# A nanobody on the strands of a thioesterase-like protein

The surface this nanobody covered was a stretch of strands and adjoining loops on a fluoroacetyl-CoA-specific thioesterase-like domain-containing protein from Eubacteriales.

Here is the target: MELKKALEEGMSLTIQKKVTIDDAALHYGSGKIQDLFATPRLVALMIEASTQLIDGPLPEGYVSVGHHFEVDHFKPTLVGATVTIEVKISKVVDNRYTLDMNAYDEFGPIGSGQHTRSIVDYKILVKRAQDRERAGK

And here is the starting binder, numbered sequentially rather than by an antibody scheme: EVQLLESGGGEVQPGGSLRLSCAASGFTVSSSIMSWYRQAPGKQREWVSVIFSSGGTIYAESVKGRFTISRDNAKNTLYLQMSSLRAEDTAVYYCAKDKGYRGRAEAYWGQGTLVTVKP

Here is the predicted structure of the unmutated complex.
């Protein structure tokens, strides 16, 4: 596989999102927490940033897939505030990339984590899923 | 060993300016997430600003438009340019390096530099 641009340790990307009611804990748990940014949405934004960083330079037919994810979400953020997330490639081994992830709002750090993704051929990935289905029958 | 040494604090009149410096060793500032924090007497330490590895910056609302975070990669040094200083800006200011995620949310800290804005 030939990359359009090399993916190296230290490469990073930042995204921002204003927290909306669709991102609120109301929709992602017991429903009892209505006005706070939900942990699953933090995870989703961290993955979005990671795929923007890694998948951008990939040739057609290739994608990255996640293998591992860890996160601490240690401060609450209200709906209407803006969350900023930086992801950075901290380790590269063959086609496997480790990303360090950090999240902030207007009051400081709110979360951090680590995520591992591998570059794969999309058709091979789909074939693996199809093969599992056939073997299970 | 990670070390962070702040300097540039002092006494200033309201409306005045100061530039704080943070000389770093044991790591590369330009490849790290670097922050300023401050702690006023009797209060909890509060976040002031961050500069990301990418060069993006964010400011606490209380300092936005008055403070500028920057770095000099050749000198491995972080800066905080403070202007339009107010009495409520009086605090010990700390430079911090984000440790990243290892199951902990800890940062490395400097010893701090005192900024006093006269009432």

Target Y104 lay at the centre of the site, ringed by binder I33, W47, V50, F52 and I58. The binder's CDR2 loop reached target T14 and E86, while CDR3 lay near target E70 and D72. Every structure, and every verdict on binding, was computed rather than measured.

## The CDR2 and CDR3 contact patches

We begin with S54K, at a CDR2 serine that hydrogen-bonded to target T14 and, through its backbone, to E86. Compared with the start, the replacement was predicted to roughly preserve affinity, and it was not kept. Lysine only grazed the target, but binder S53 gained a hydrogen bond to target E86, perhaps compensating.

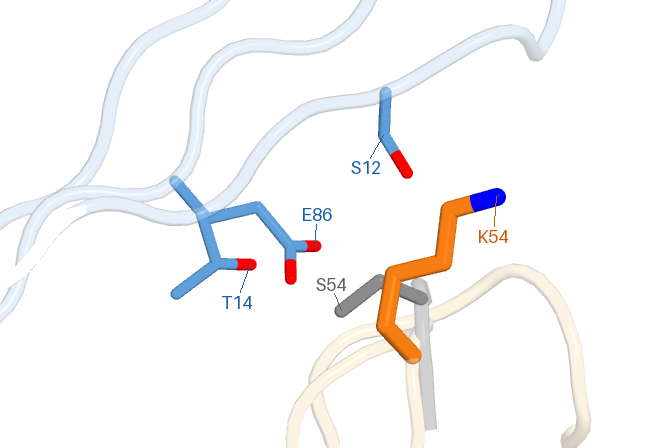
S54K beside target S12, T14 and E86, with the old side chain gray, the new one orange and target residues blue. Here and below, any dashes link polar atoms that lie close in one sampled model; the discussion ignores those that don't recur across predictions.

Next came I58V/Y101F. In CDR2, I58 had rested on target T84 and Y104; in CDR3, Y101 had covered target E70, D72 and S112 through Q114. The variant was predicted to bind more favorably and became the parent sequence, the base for further replacements. Valine kept only T84, while phenylalanine added target V71. Shedding the hydroxyl may have seated the ring better, but neither replacement was tested alone.

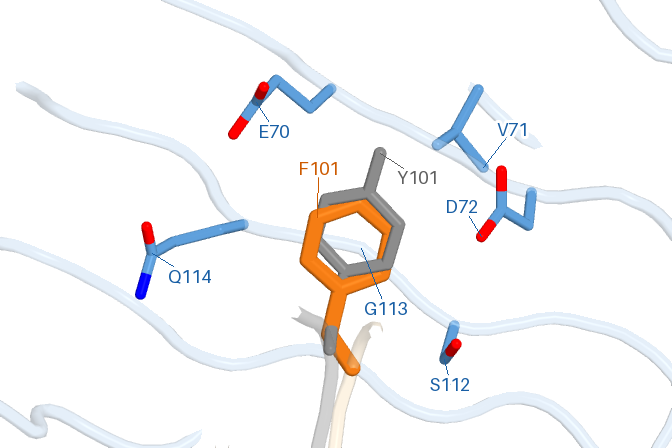
Y101F among target E70, V71, D72, S112, G113 and Q114.

S35R/S54R changed a CDR1 serine that brushed target Y104, along with the serine bonded to target S12, T14 and E86. Predicted affinity fell sharply. No reliable bound arrangement emerged, so crowding by the long arginines is only a guess.

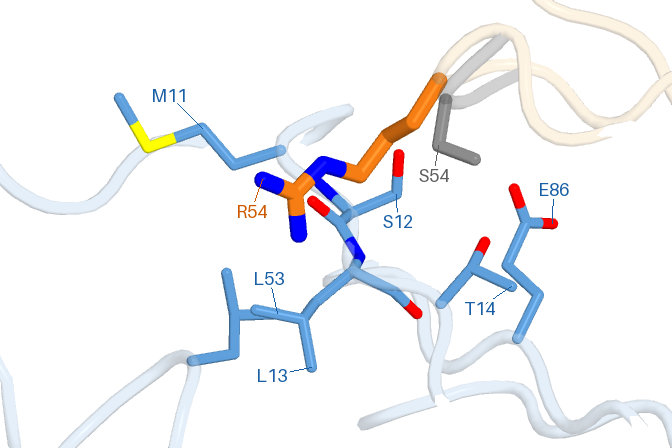
S54R laid onto the parent's pose, near target S12, T14 and E86.

## The rim of the interface

T57L replaced a CDR2 threonine that just reached target Q16. Computed affinity after this step improved, and leucine joined the parent sequence. It too only grazed Q16. Elsewhere, binder A105 settled against target F74 while several contacts disappeared, so the contacts offer no clear explanation.

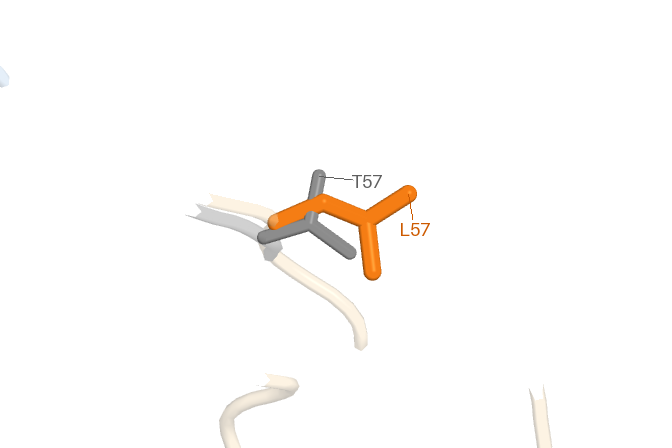
T57L, with no target residue close enough to draw.

S32D, at a CDR1 position without lasting target contact, was predicted to reduce affinity relative to the parent sequence. Aspartate found no steady partner either, leaving the loss unexplained.

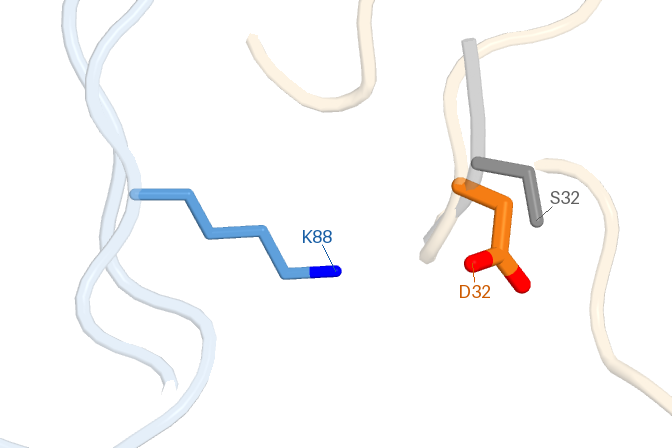
S32D near target K88.

A105G removed the CDR3 methyl group resting on target F74. The variant was predicted to bind more favorably and became the parent sequence. Glycine only skimmed target F74 and P109, but neighbouring binder R104 now lay against target F74 and D72, forming a salt bridge with the latter. Glycine's flexibility may have let that arginine move into place.

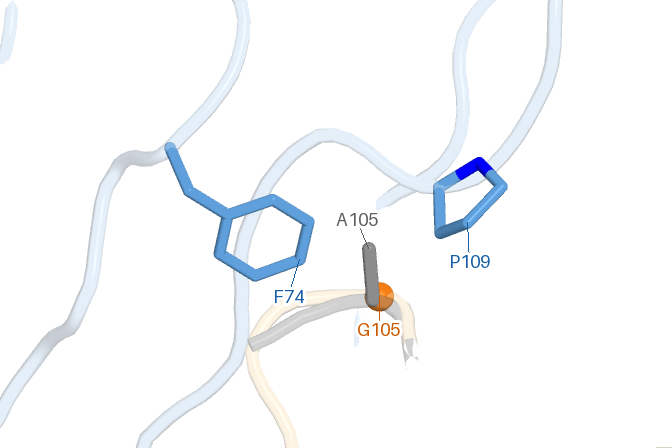
A105G beside target F74 and P109.

## Around target E86 and Y104

With S54H, we return to the serine that touched target S12 and hydrogen-bonded to T14 and E86. Predicted affinity dropped steeply. Histidine kept a bond to T14 but lost both to E86, suggesting that its ring could not fit the serine's arrangement.

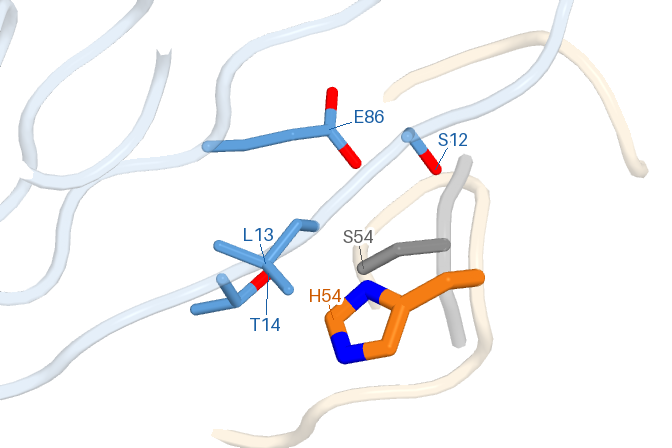
S54H beside target S12, L13, T14 and E86.

Next door, S53W replaced a serine that held target E86 through both backbone and side chain. Expected affinity afterwards was reduced. Tryptophan kept the backbone bond and spread over target E86, V87, K88 and D100, but the hydroxyl's bond was gone, as was the one from binder S31 to target K88. Extra packing apparently did not repay those losses.

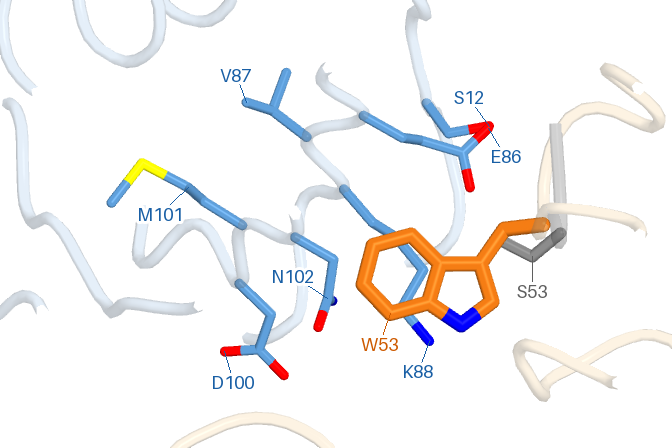
S53W near target E86, V87, K88 and D100.

S53A/D98T altered that same serine and a CDR3 aspartate hydrogen-bonded to target Y104. The pair was predicted to reduce affinity greatly. Alanine retained only the backbone bond to target E86, and threonine scarcely reached target N102 and Y104. Either lost hydrogen bond, or both, could have mattered.

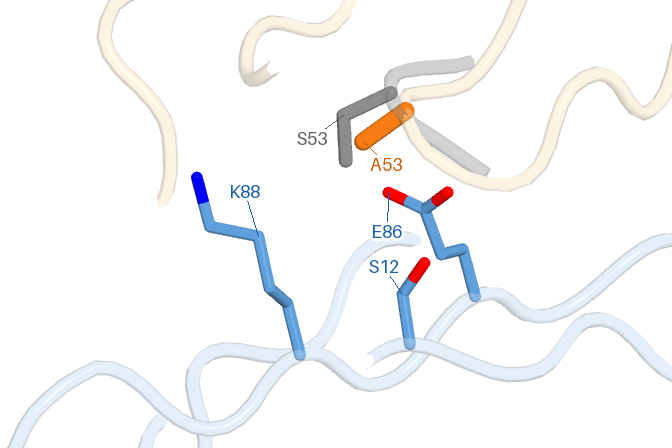
S53A near target S12, E86 and K88.

In V50S/R102K, the CDR2 valine had sat against target Y104, and the CDR3 arginine had formed a salt bridge with target E70. The variant's computed binding was far less favorable than that of the parent sequence. Serine still touched Y104, but lysine lost the bridge, and binder S53 and S54 lost side-chain bonds to target E86. Keeping the positive charge did not keep the pairing, though poorer hydrophobic cover for Y104 may also have hurt.

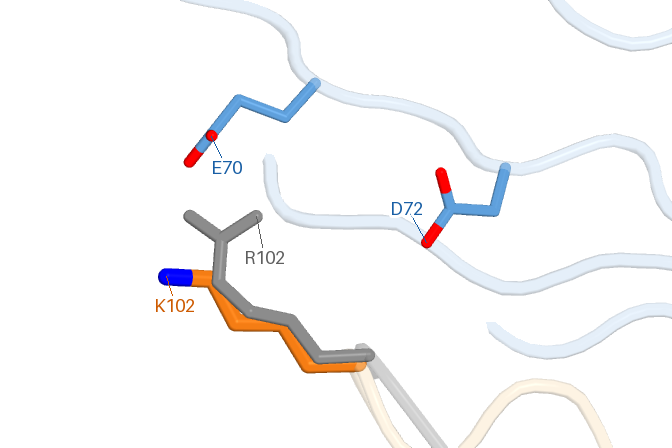
R102K near target E70 and D72.

S54T added a methyl group to the serine linking target T14 and E86, and computed affinity fell. Threonine touched target S12 and L13 and still bonded to T14, but no longer to E86. Its branch probably disturbed the local geometry.

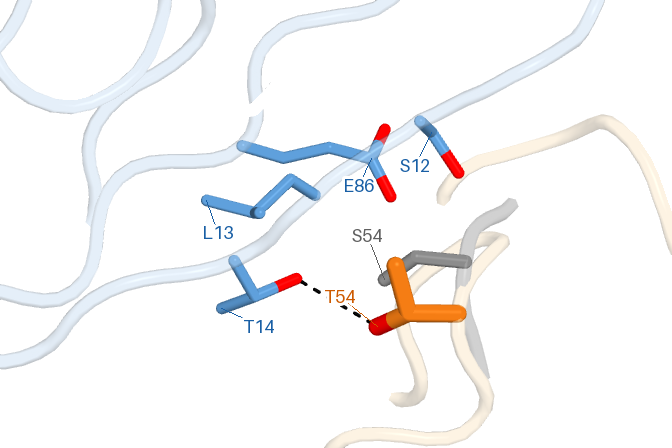
S54T beside target S12, L13, T14 and E86.

## The centre of the site and its flanking loops

G100N put a side chain on a CDR3 glycine that lightly touched target N102 and S112. Predicted affinity after this step was much reduced. The complex could not be modelled with confidence; perhaps the loop needed glycine's small size or unusual backbone angles.

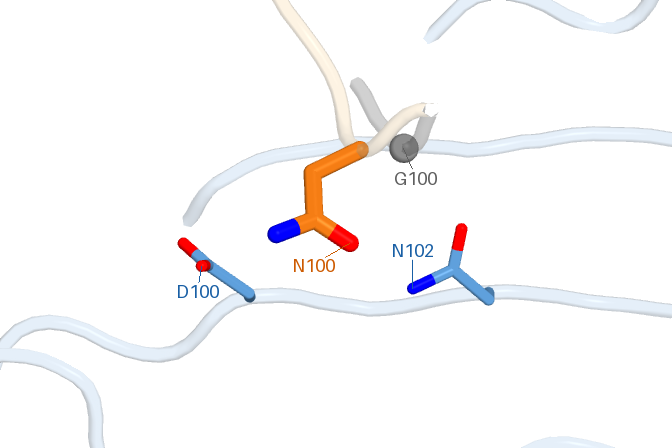
G100N near target D100 and N102.

V50F/G105I enlarged both the valine on target Y104 and the glycine skimming target F74 and P109. Compared with the parent sequence, it was predicted to weaken binding severely. No dependable placement emerged, and excess bulk at either position could have been responsible.

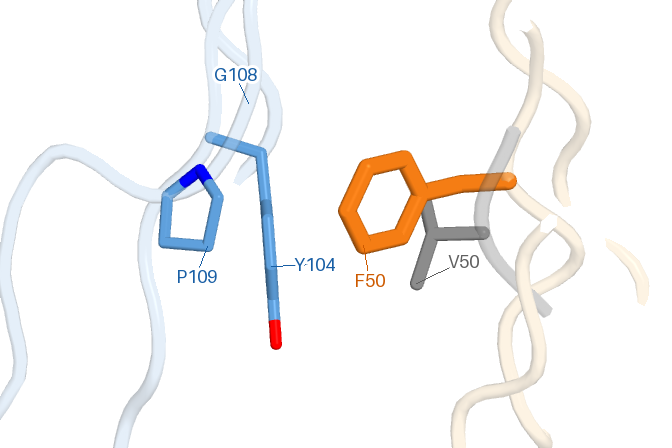
V50F near target Y104, G108 and P109.

V50I added just one carbon to the valine against target Y104. The variant's modelled binding was far less favorable. Isoleucine still met the tyrosine, but binder W47 lost it, and binder F101 lost its packing on target V71 and S112, despite a new backbone bond to S112. This suggests a tight fit, where even slight growth shifted other contacts.

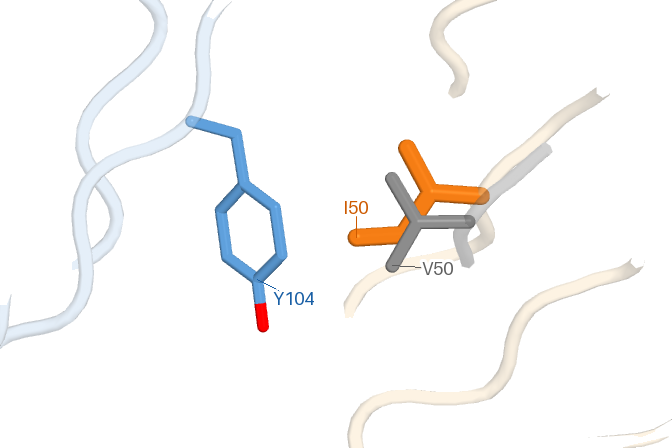
V50I beside target Y104.

## The CDR2 face along target T14 and E86

S54G stripped away the side chain that bonded to target T14 and E86. Predicted affinity held about steady, and the parent sequence kept its serine. Glycine preserved the backbone bond to E86, which may therefore have mattered more than the hydroxyl.

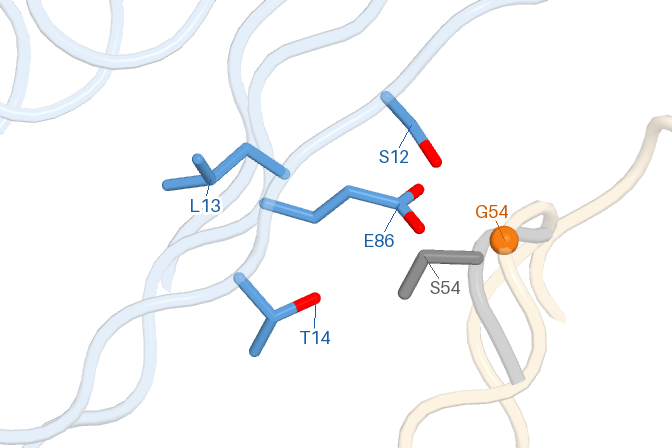
S54G beside target S12, L13, T14 and E86.

F52N replaced the CDR2 ring spanning target T84, E86 and Y104. Computed affinity afterwards was greatly reduced, with no trustworthy bound structure. A small polar amide presumably could not supply the ring's broad packing surface.

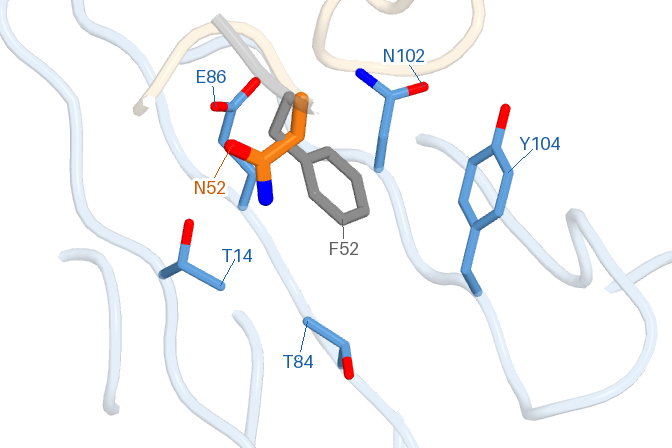
F52N laid onto the parent's pose, near target T84, E86 and Y104.

S54E placed an acid where serine had bonded to target T14 and E86, and it was predicted to reduce affinity. Glutamate touched only target S12, possibly repelled by E86. Like histidine and threonine, it lost the backbone bond. Lysine had lost that bond without evident cost, but in an earlier parent and with a possible compensating contact.

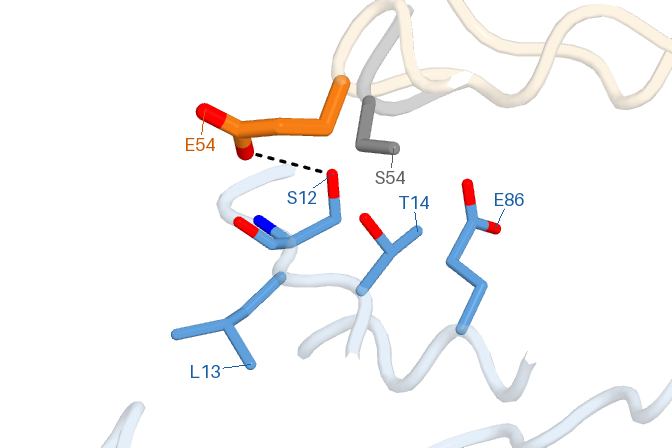
S54E beside target S12, L13, T14 and E86.

## The whole interface

The best design in the series carried T57L/I58V/Y101F/A105G. It was predicted to bind far better than the start, with a confidently modelled interface.

Its sequence was: EVQLLESGGGEVQPGGSLRLSCAASGFTVSSSIMSWYRQAPGKQREWVSVIFSSGGLVYAESVKGRFTISRDNAKNTLYLQMSSLRAEDTAVYYCAKDKGFRGRGEAYWGQGTLVTVKP

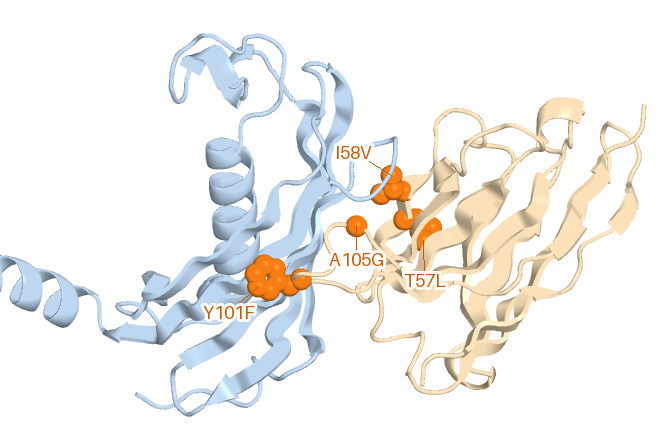
The final complex, with the target pale blue, the binder pale orange and side chains that differ from the start as orange spheres.

So what does this target want? At the centre, the predictions favored a close hydrophobic collar around target Y104, made of binder I33, W47, V50 and F52, with a hydrogen bond from binder D98. Valine was preferred at position 50, and an aromatic ring at 52.

At target E86, they favored small CDR2 residues able to hydrogen-bond: serine at 53, and serine or glycine at 54. Leucine at 57 was predicted to help, for unclear reasons, and valine at 58 was favored together with phenylalanine at 101. In CDR3, that ring lay across the strands, binder R102 and R104 paired with target E70 and D72 respectively, and glycine was preferred at 100 and 105.

The predictions argued against extra bulk at binder positions 50, 53 and 100, acids at 32 and 54, histidine or threonine at 54, and a small polar residue in place of the ring at 52.